# A nanobody against a bacterial cytoplasmic protein, change by change

Our target was a cytoplasmic protein from bacteria, or possibly one domain of it.

Target sequence: MKPVPKYLLVAFQGEQMCFVHVLLNALDMHSRGLEVRIIMEGMATQLVTILGYDSHAFAALYNEVKAKGLVEGVCRACATRTGAVESTEAQGLAFLSDISGHPSLARYLQNGWTVLTF

The binder was a nanobody of 117 residues, numbered here sequentially along the chain rather than by an antibody scheme.

Starting sequence: DVQLVESGGGVVQPGGSLRLSCVASGYTSSLVFMGWYRQAPGKEREKVAHILLNRFIYYADSAKGRFTISRDESKNTVYLQMNSLRPEDTAAYYCRAVDIDTAESYWGQGTLVTVSS

Co-folded model of the target and the binder:
């Protein structure tokens, strides 16, 4: 049995129209039987707060991604800087702080993940 | 520009059924979310159900087991089949659509559902 390909989608950009592509691709990859996870970094950590409101146009997409367990984590240092710590906690999302408060992408690469950045 | 027109509301006795329709017209190719909301007198508008990407369906607790959402893409129409209606389902029902390319939300004018003896 071949291992299932694993994809890590790293969102850096705080622009919601850029982030919507991350959400769409995560759901598409998941539906095709691929293993996919999302990391929120940089200015994209603001979107944790913004998309946490059910009235937001993309909240349903974001909630579907969360309900499927596709959010691997949120950069702690970045979330601290952008003010997203409380929203991350309220949503039950994990923080990543492997290297000086930031996620280690090398850890994922060494464990067979293909890393795509957005 | 997108226009949403609801229909199918009316007066029905408790235990009855109604089927609501919402027809989308205009530039509809990027509508990825369609859903039904309702607002009873004196209450805030609440989500009843939605269909996302023509595949991910959500129901509010008040609707589960009694209501069914579906979408016919060829007619740009979303439906809400409402069974086992109760007086507390009395409300104005609104259709909402979201355009993925613009982040715009569109709302219909509503259709009234009255459940009474």
């Amino acid at each position: 049995m071949k291992p299932v390909p694993k994809y890590l989608l790293v969102a850096f950009q705080g622009e919601q129209m850029c982030f919507v592509h991350v959400l769409l691709n995560a759901l598409d990859m998941h539906s095709r039987g691929l293993e996919v996870r999302i990391i929120m970094e940089g200015m994209a950590t603001q979107l944790v707060t913004i998309l946490g409101y059910d009235s937001h146009a993309f909240a349903a997409l974001y909630n579907e991604v969360k309900a499927k367990g596709l959010v691997e984590g949120v950069c702690r240092a970045c979330a601290t800087r952008t003010g997203a710590v409380e929203s991350t906690e309220a949503q039950g999302l994990a923080f990543l702080s492997d290297i000086s408060g930031h996620p280690s992408l090398a850890r994922y690469l060494q464990n067979g993940w293909t890393v795509l950045t957005f | 520009d997108v226009q949403l027109v609801e229909s199918g509301g009316g007066v029905v006795q408790p235990g009855g059924s109604l089927r609501l329709s919402c027809v989308a017209s205009g530039y509809t190719s990027s509508l990825v979310f369609m859903g039904w909301y309702r607002q009873a007198p004196g209450k805030e508008r609440e989500k009843v159900a939605h269909i996302l990407l023509n595949r991910f369906i959500y129901y509010a607790d008040s609707a589960k087991g009694r209501f069914t959402i579906s979408r016919d893409e060829s007619k740009n129409t979303v439906y809400l089949q409402m069974n086992s209606l109760r007086p507390e389902d009395t409300a104005a029902y609104y259709c909402r659509a979201v355009d993925i390319d613009t982040a715009e939300s569109y709302w219909g004018q509503g259709t009234l559902v009255t459940v009474s003896s």

The site lay across helices of the target, from Q16 to S31 and from A60 to K68, and took in the loop from S55 to F58. Its surface mixed hydrophobic side chains with polar and charged ones.

Every structure and every change in binding you will meet here was computed, and none was measured. Each design was built on the best one so far, which I will call the working design, and compared with it.

## 1. A103Q

With A103Q, in CDR3, the predicted affinity of the binder for the target rose. The alanine had packed against the target's F58. Glutamine kept that contact, reached the target's M17 and made a hydrogen bond to its Q16. We can infer that the longer side chain suited a spot with both a greasy surface and a polar partner. This became the working design.

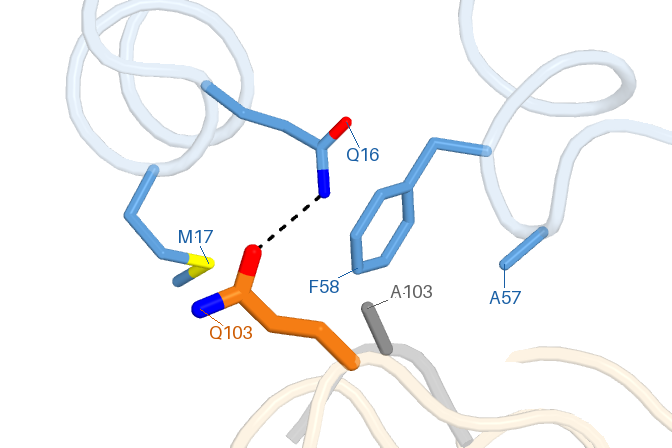
A103Q, with the old side chain in gray, the new one in orange and the target's Q16, M17, A57 and F58 in blue. The close-ups each come from a single predicted structure, whose polar contacts are dashed; only those that persist from model to model count as bonds in the text.

## 2. F56Y and S105A

Scoring F56Y and S105A together suggested better binding to the target. In CDR2, tyrosine lay against the target's L27, E64 and K68, just as phenylalanine had. In CDR3, residue 105 only grazed the target's A57, before and after. A hydroxyl might suit those charged neighbours, but the contacts showed no gain, and we cannot credit either change alone. Both were carried forward.

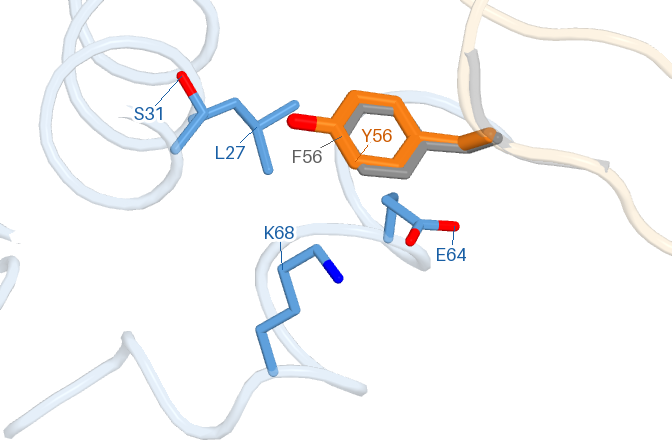
F56Y beside the target's L27, S31, E64 and K68.

## 3. R55G

The R55G variant, modelled in complex with the target, was seemingly a much weaker binder. This CDR2 arginine had made a hydrogen bond to the target's S31, and with glycine the complex could not be placed reliably. Glycine removes the side chain and loosens the backbone, and either effect may have mattered. We kept the arginine.

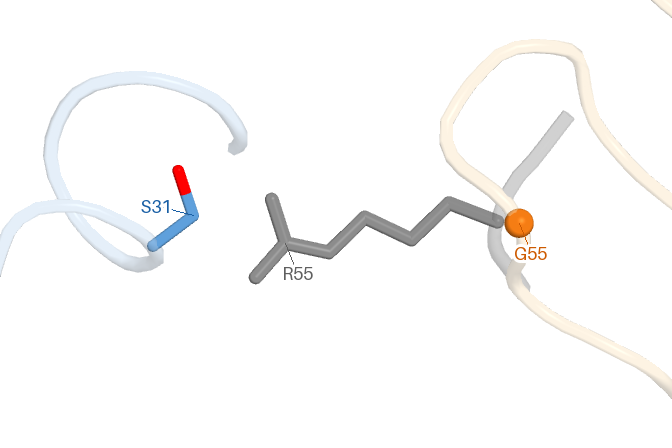
R55G, laid onto the earlier design's pose, with the target's S31.

## 4. E104K

With E104K, predicted affinity stayed about where it was. Both side chains at this CDR3 position merely brushed the target's A57, which may be why reversing the charge meant so little. Notice that the binder's R55 lost its hydrogen bond to the target's S31 at no evident cost, so that bond alone probably did not explain the glycine result. The working design stood.

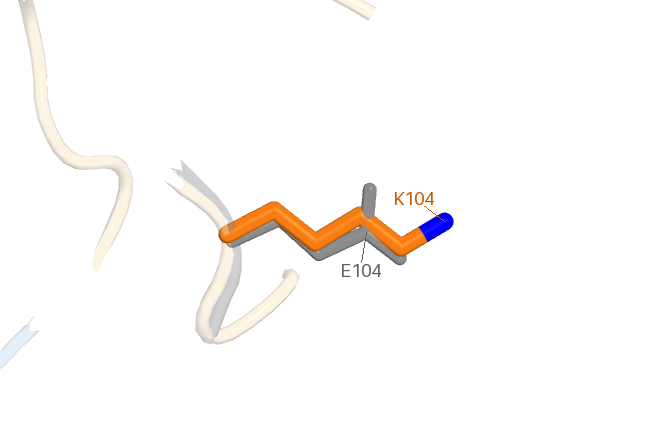
E104K, with no target residue close enough to be drawn.

## 5. A105F

Scoring A105F suggested far poorer binding. The ring made no more of the target's A57 than alanine had, while the binder's I100 lost its packing against the target's M17. Perhaps the added bulk shifted CDR3 and disturbed a contact further along the loop. Alanine stayed.

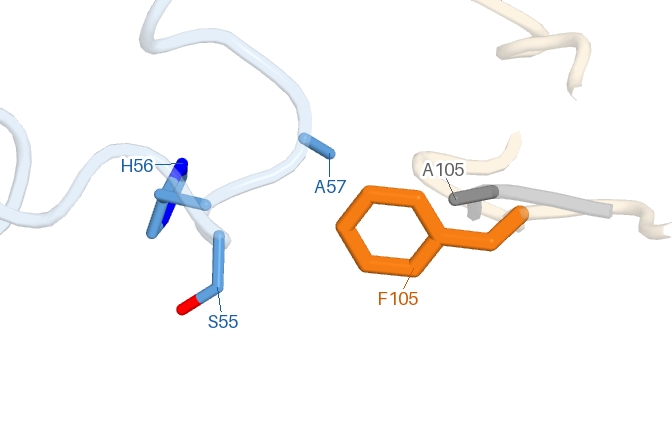
A105F near the target's S55, H56 and A57.

## 6. V98I

Modelled with the target, the V98I variant appeared to bind much more weakly. Isoleucine sat against the target's A57 and F58, as valine had. Elsewhere in CDR3, however, R96 lost its hydrogen bond to the backbone of the target's S55, and I100 came away from the target's M17. I would infer a snug fit, where even one more carbon displaced the neighbours. We kept valine.

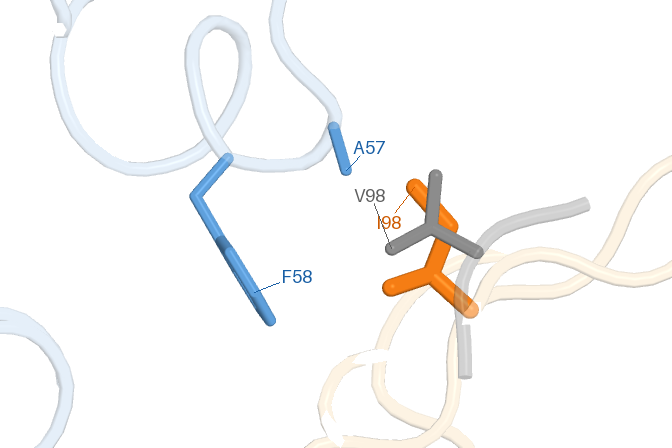
V98I with the target's A57 and F58.

## 7. R96Y and A105I

With R96Y and A105I, both in CDR3, predicted affinity fell sharply. Arginine had bonded to the backbone of the target's S55, and alanine had lain just within reach of its A57. The variant gave no trustworthy pose, so we had no new contacts to read and could not divide the blame. Neither change was kept.

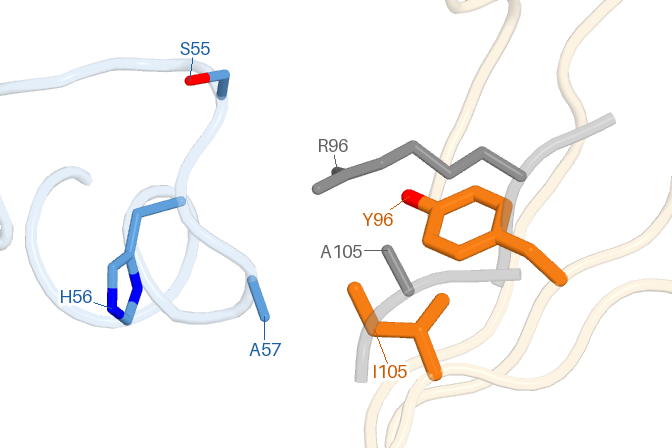
R96Y and A105I near the target's S55, H56 and A57.

## 8. L53V

Scoring L53V, in CDR2, pointed to much poorer binding. Leucine had packed against the target's L24, which the shorter valine scarcely reached. The binder's V32 now met L24, and its Y56 met the target's S31. But CDR3 lost the hydrogen bonds from R96 to the target's S55 and from Q103 to its Q16, along with I100's packing on its F58. Leucine's reach seems to have helped seat the whole binder, and we kept it.

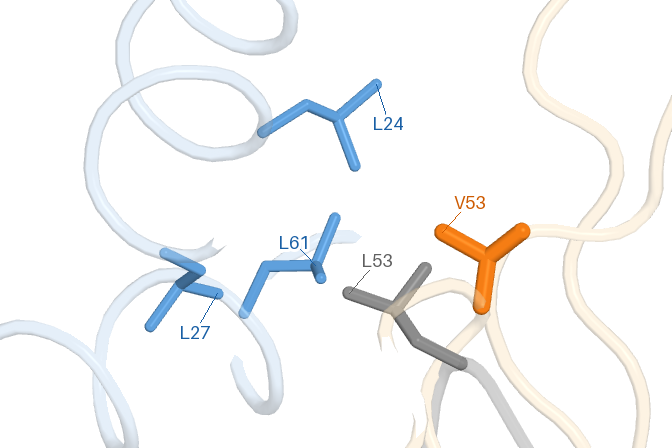
L53V with the target's L24, L27 and L61.

## 9. R55M and R96L

The variant carrying R55M and R96L looked, in the model, like a far weaker binder. These arginines had made hydrogen bonds to the target's S31 and the backbone of its S55, respectively. Neither hydrophobic side chain could donate such a bond, and no dependable pose emerged. We could not separate the two effects, and both arginines stayed.

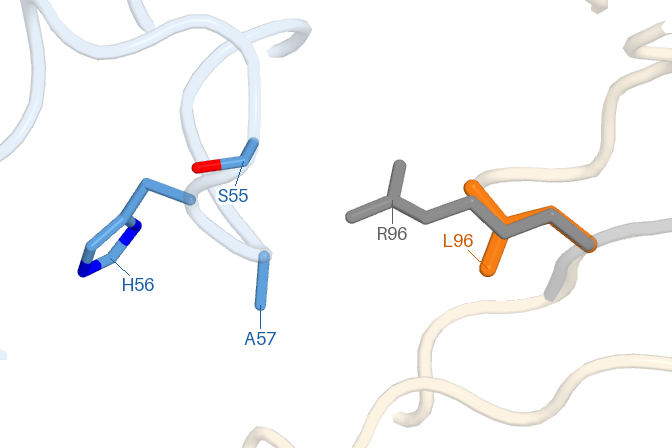
R96L, laid onto the earlier design's pose, with the target's S55, H56 and A57.

## 10. A105V

With A105V, the binder's expected affinity dropped steeply. Valine actually packed against the target's A57, which alanine had only skimmed. Yet the binder's I100 lost the target's M17, and its Q103 lost the hydrogen bond to the target's Q16. The local gain apparently came at the expense of more useful contacts along CDR3. The working design was unchanged.

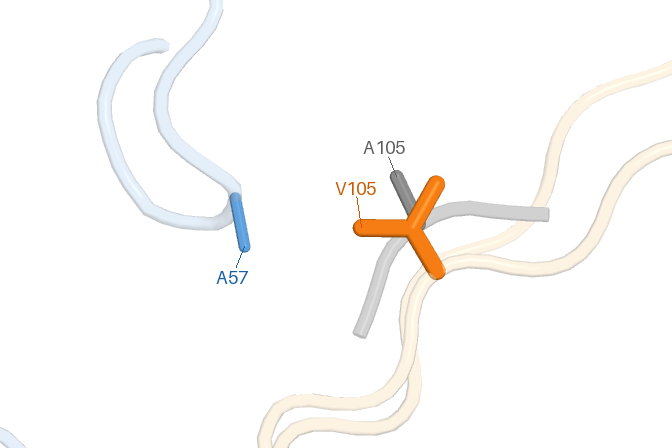
A105V with the target's A57.

## 11. V32I

Scoring V32I suggested better binding. This CDR1 valine had made no consistent contact with the target, whereas isoleucine reached its F58. It was the same substitution we saw at binder position 98, but here the extra carbon presumably had a gap to fill, next to an aromatic ring. This became the working design.

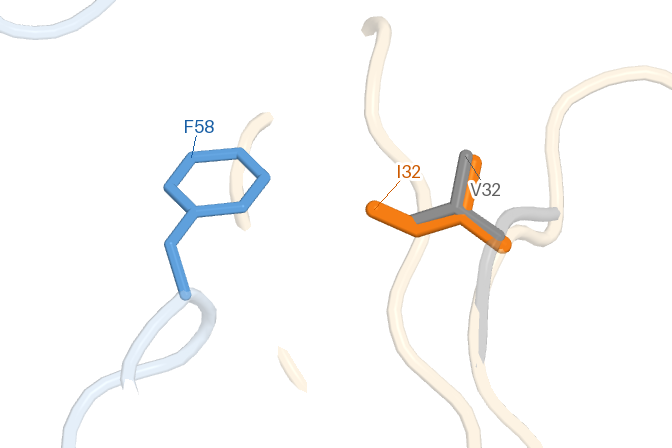
V32I with the target's F58.

## 12. E104Q

The E104Q variant, modelled on the target, seemed about the same as a binder. Like glutamate, glutamine made only glancing contact with the target's A57. Negative, positive and neutral side chains had now fared alike, which suggested that charge mattered little here. We stayed with glutamate.

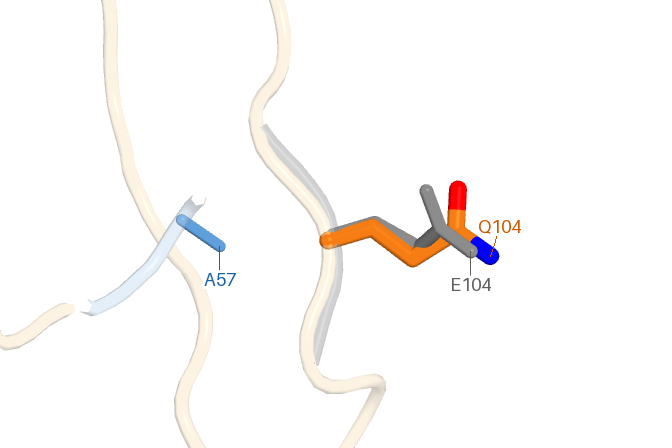
E104Q near the target's A57.

## 13. I100V

With I100V, predicted affinity fell. Isoleucine had stretched from CDR3 across the target's M17, V20 and F58, while valine retained only F58. The likely reason is that the shorter side chain covered less of this hydrophobic patch. Isoleucine stayed.

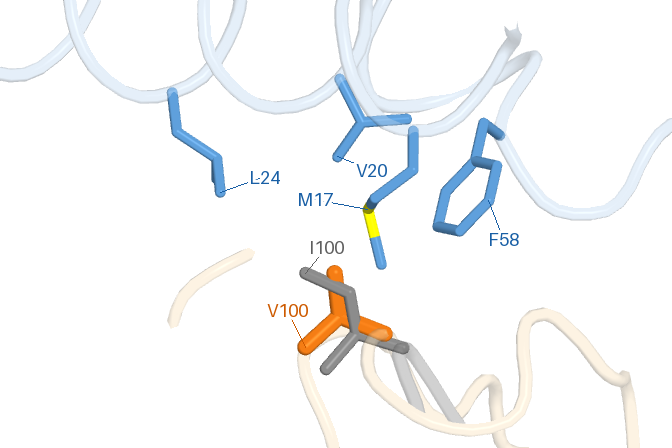
I100V with the target's M17, V20, L24 and F58.

## 14. Y56T

Scoring Y56T indicated far poorer binding. The binder's tyrosine had rested against the target's L27, E64 and K68, and with threonine the pose became uncertain. Threonine offers a hydroxyl but no broad face to lay against leucine and the carbon stems of charged side chains. Since phenylalanine had made the same contacts as tyrosine, the ring was probably what counted. We kept tyrosine.

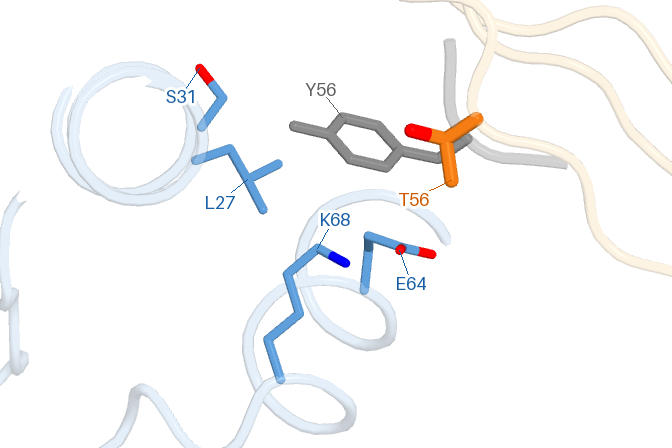
Y56T, laid onto the earlier design's pose, with the target's L27, S31, E64 and K68.

## 15. A105T

In the modelled complex, the A105T variant was seemingly a weaker binder. Threonine, like alanine, hardly met the target's A57, while the binder's I100 traded the target's M17 for its L24. Phenylalanine and valine here had also cost that M17 contact, so side chains larger than alanine or serine seemed to unsettle CDR3. Alanine remained.

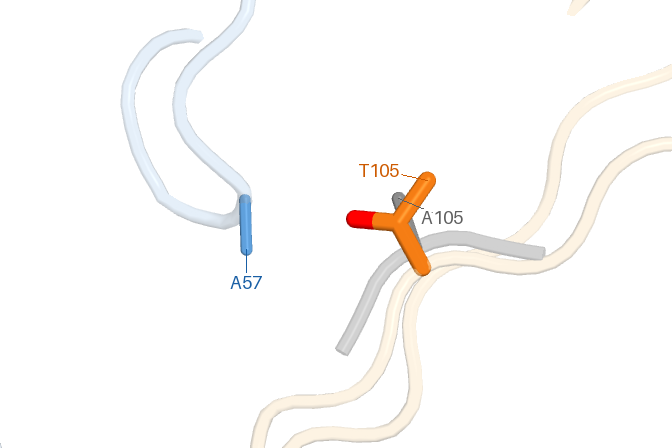
A105T near the target's A57.

## 16. R96N

With R96N, computed affinity fell a long way. The binder's arginine had bonded to the backbone of the target's S55, but asparagine found no lasting contact. The binder's I100 gained the target's L24, evidently without making up the loss. Asparagine can donate hydrogen bonds, so arginine's length, and perhaps its charge, probably mattered. We kept arginine.

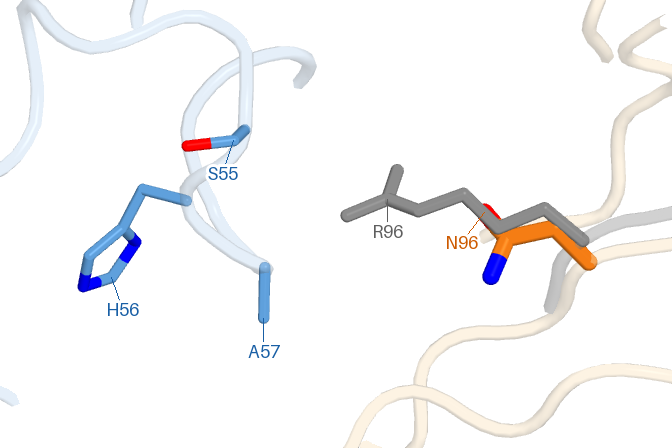
R96N near the target's S55, H56 and A57.

## What this target wanted from a binder

The best design overall was design 11, carrying V32I, F56Y, S105A and A103Q. It was predicted to bind far better than the starting nanobody, and its interface was modelled with confidence.

Final sequence: DVQLVESGGGVVQPGGSLRLSCVASGYTSSLIFMGWYRQAPGKEREKVAHILLNRYIYYADSAKGRFTISRDESKNTVYLQMNSLRPEDTAAYYCRAVDIDTQEAYWGQGTLVTVSS

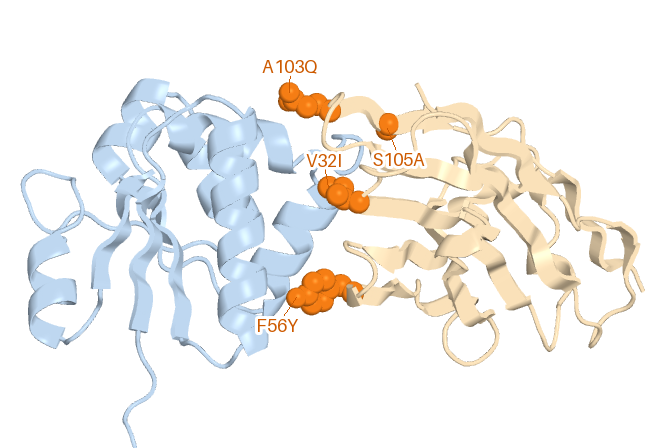
The whole final complex, with the target in pale blue, the binder in pale orange and the side chains that differ from the start as orange spheres.

So what did the predictions favor? First, they favored closely fitted hydrophobic side chains around the target's F58: isoleucine at binder position 32, valine at 98 and isoleucine at 100, which also covered the target's M17 and V20. In CDR2, they favored leucine at 53 against the target's L24, and an aromatic ring at 56 against its L27, E64 and K68. The binder's F33 and L52 also packed along the target helix bearing A60, L61 and E64, but were never varied.

Second, they favored polar side chains with reach: glutamine at binder position 103 for the target's Q16, and arginine at 96 for the backbone of its S55. Arginine at binder position 55 was also preferred to glycine, although its hydrogen bond was absent from the final model.

Finally, they favored a small residue at binder position 105 and tolerated every charge tried at 104. They argued against shortening the binder's side chains at 53, 56, 96 or 100, and against adding bulk at 98 or 105, where the modelled cost appeared in contacts elsewhere along CDR3.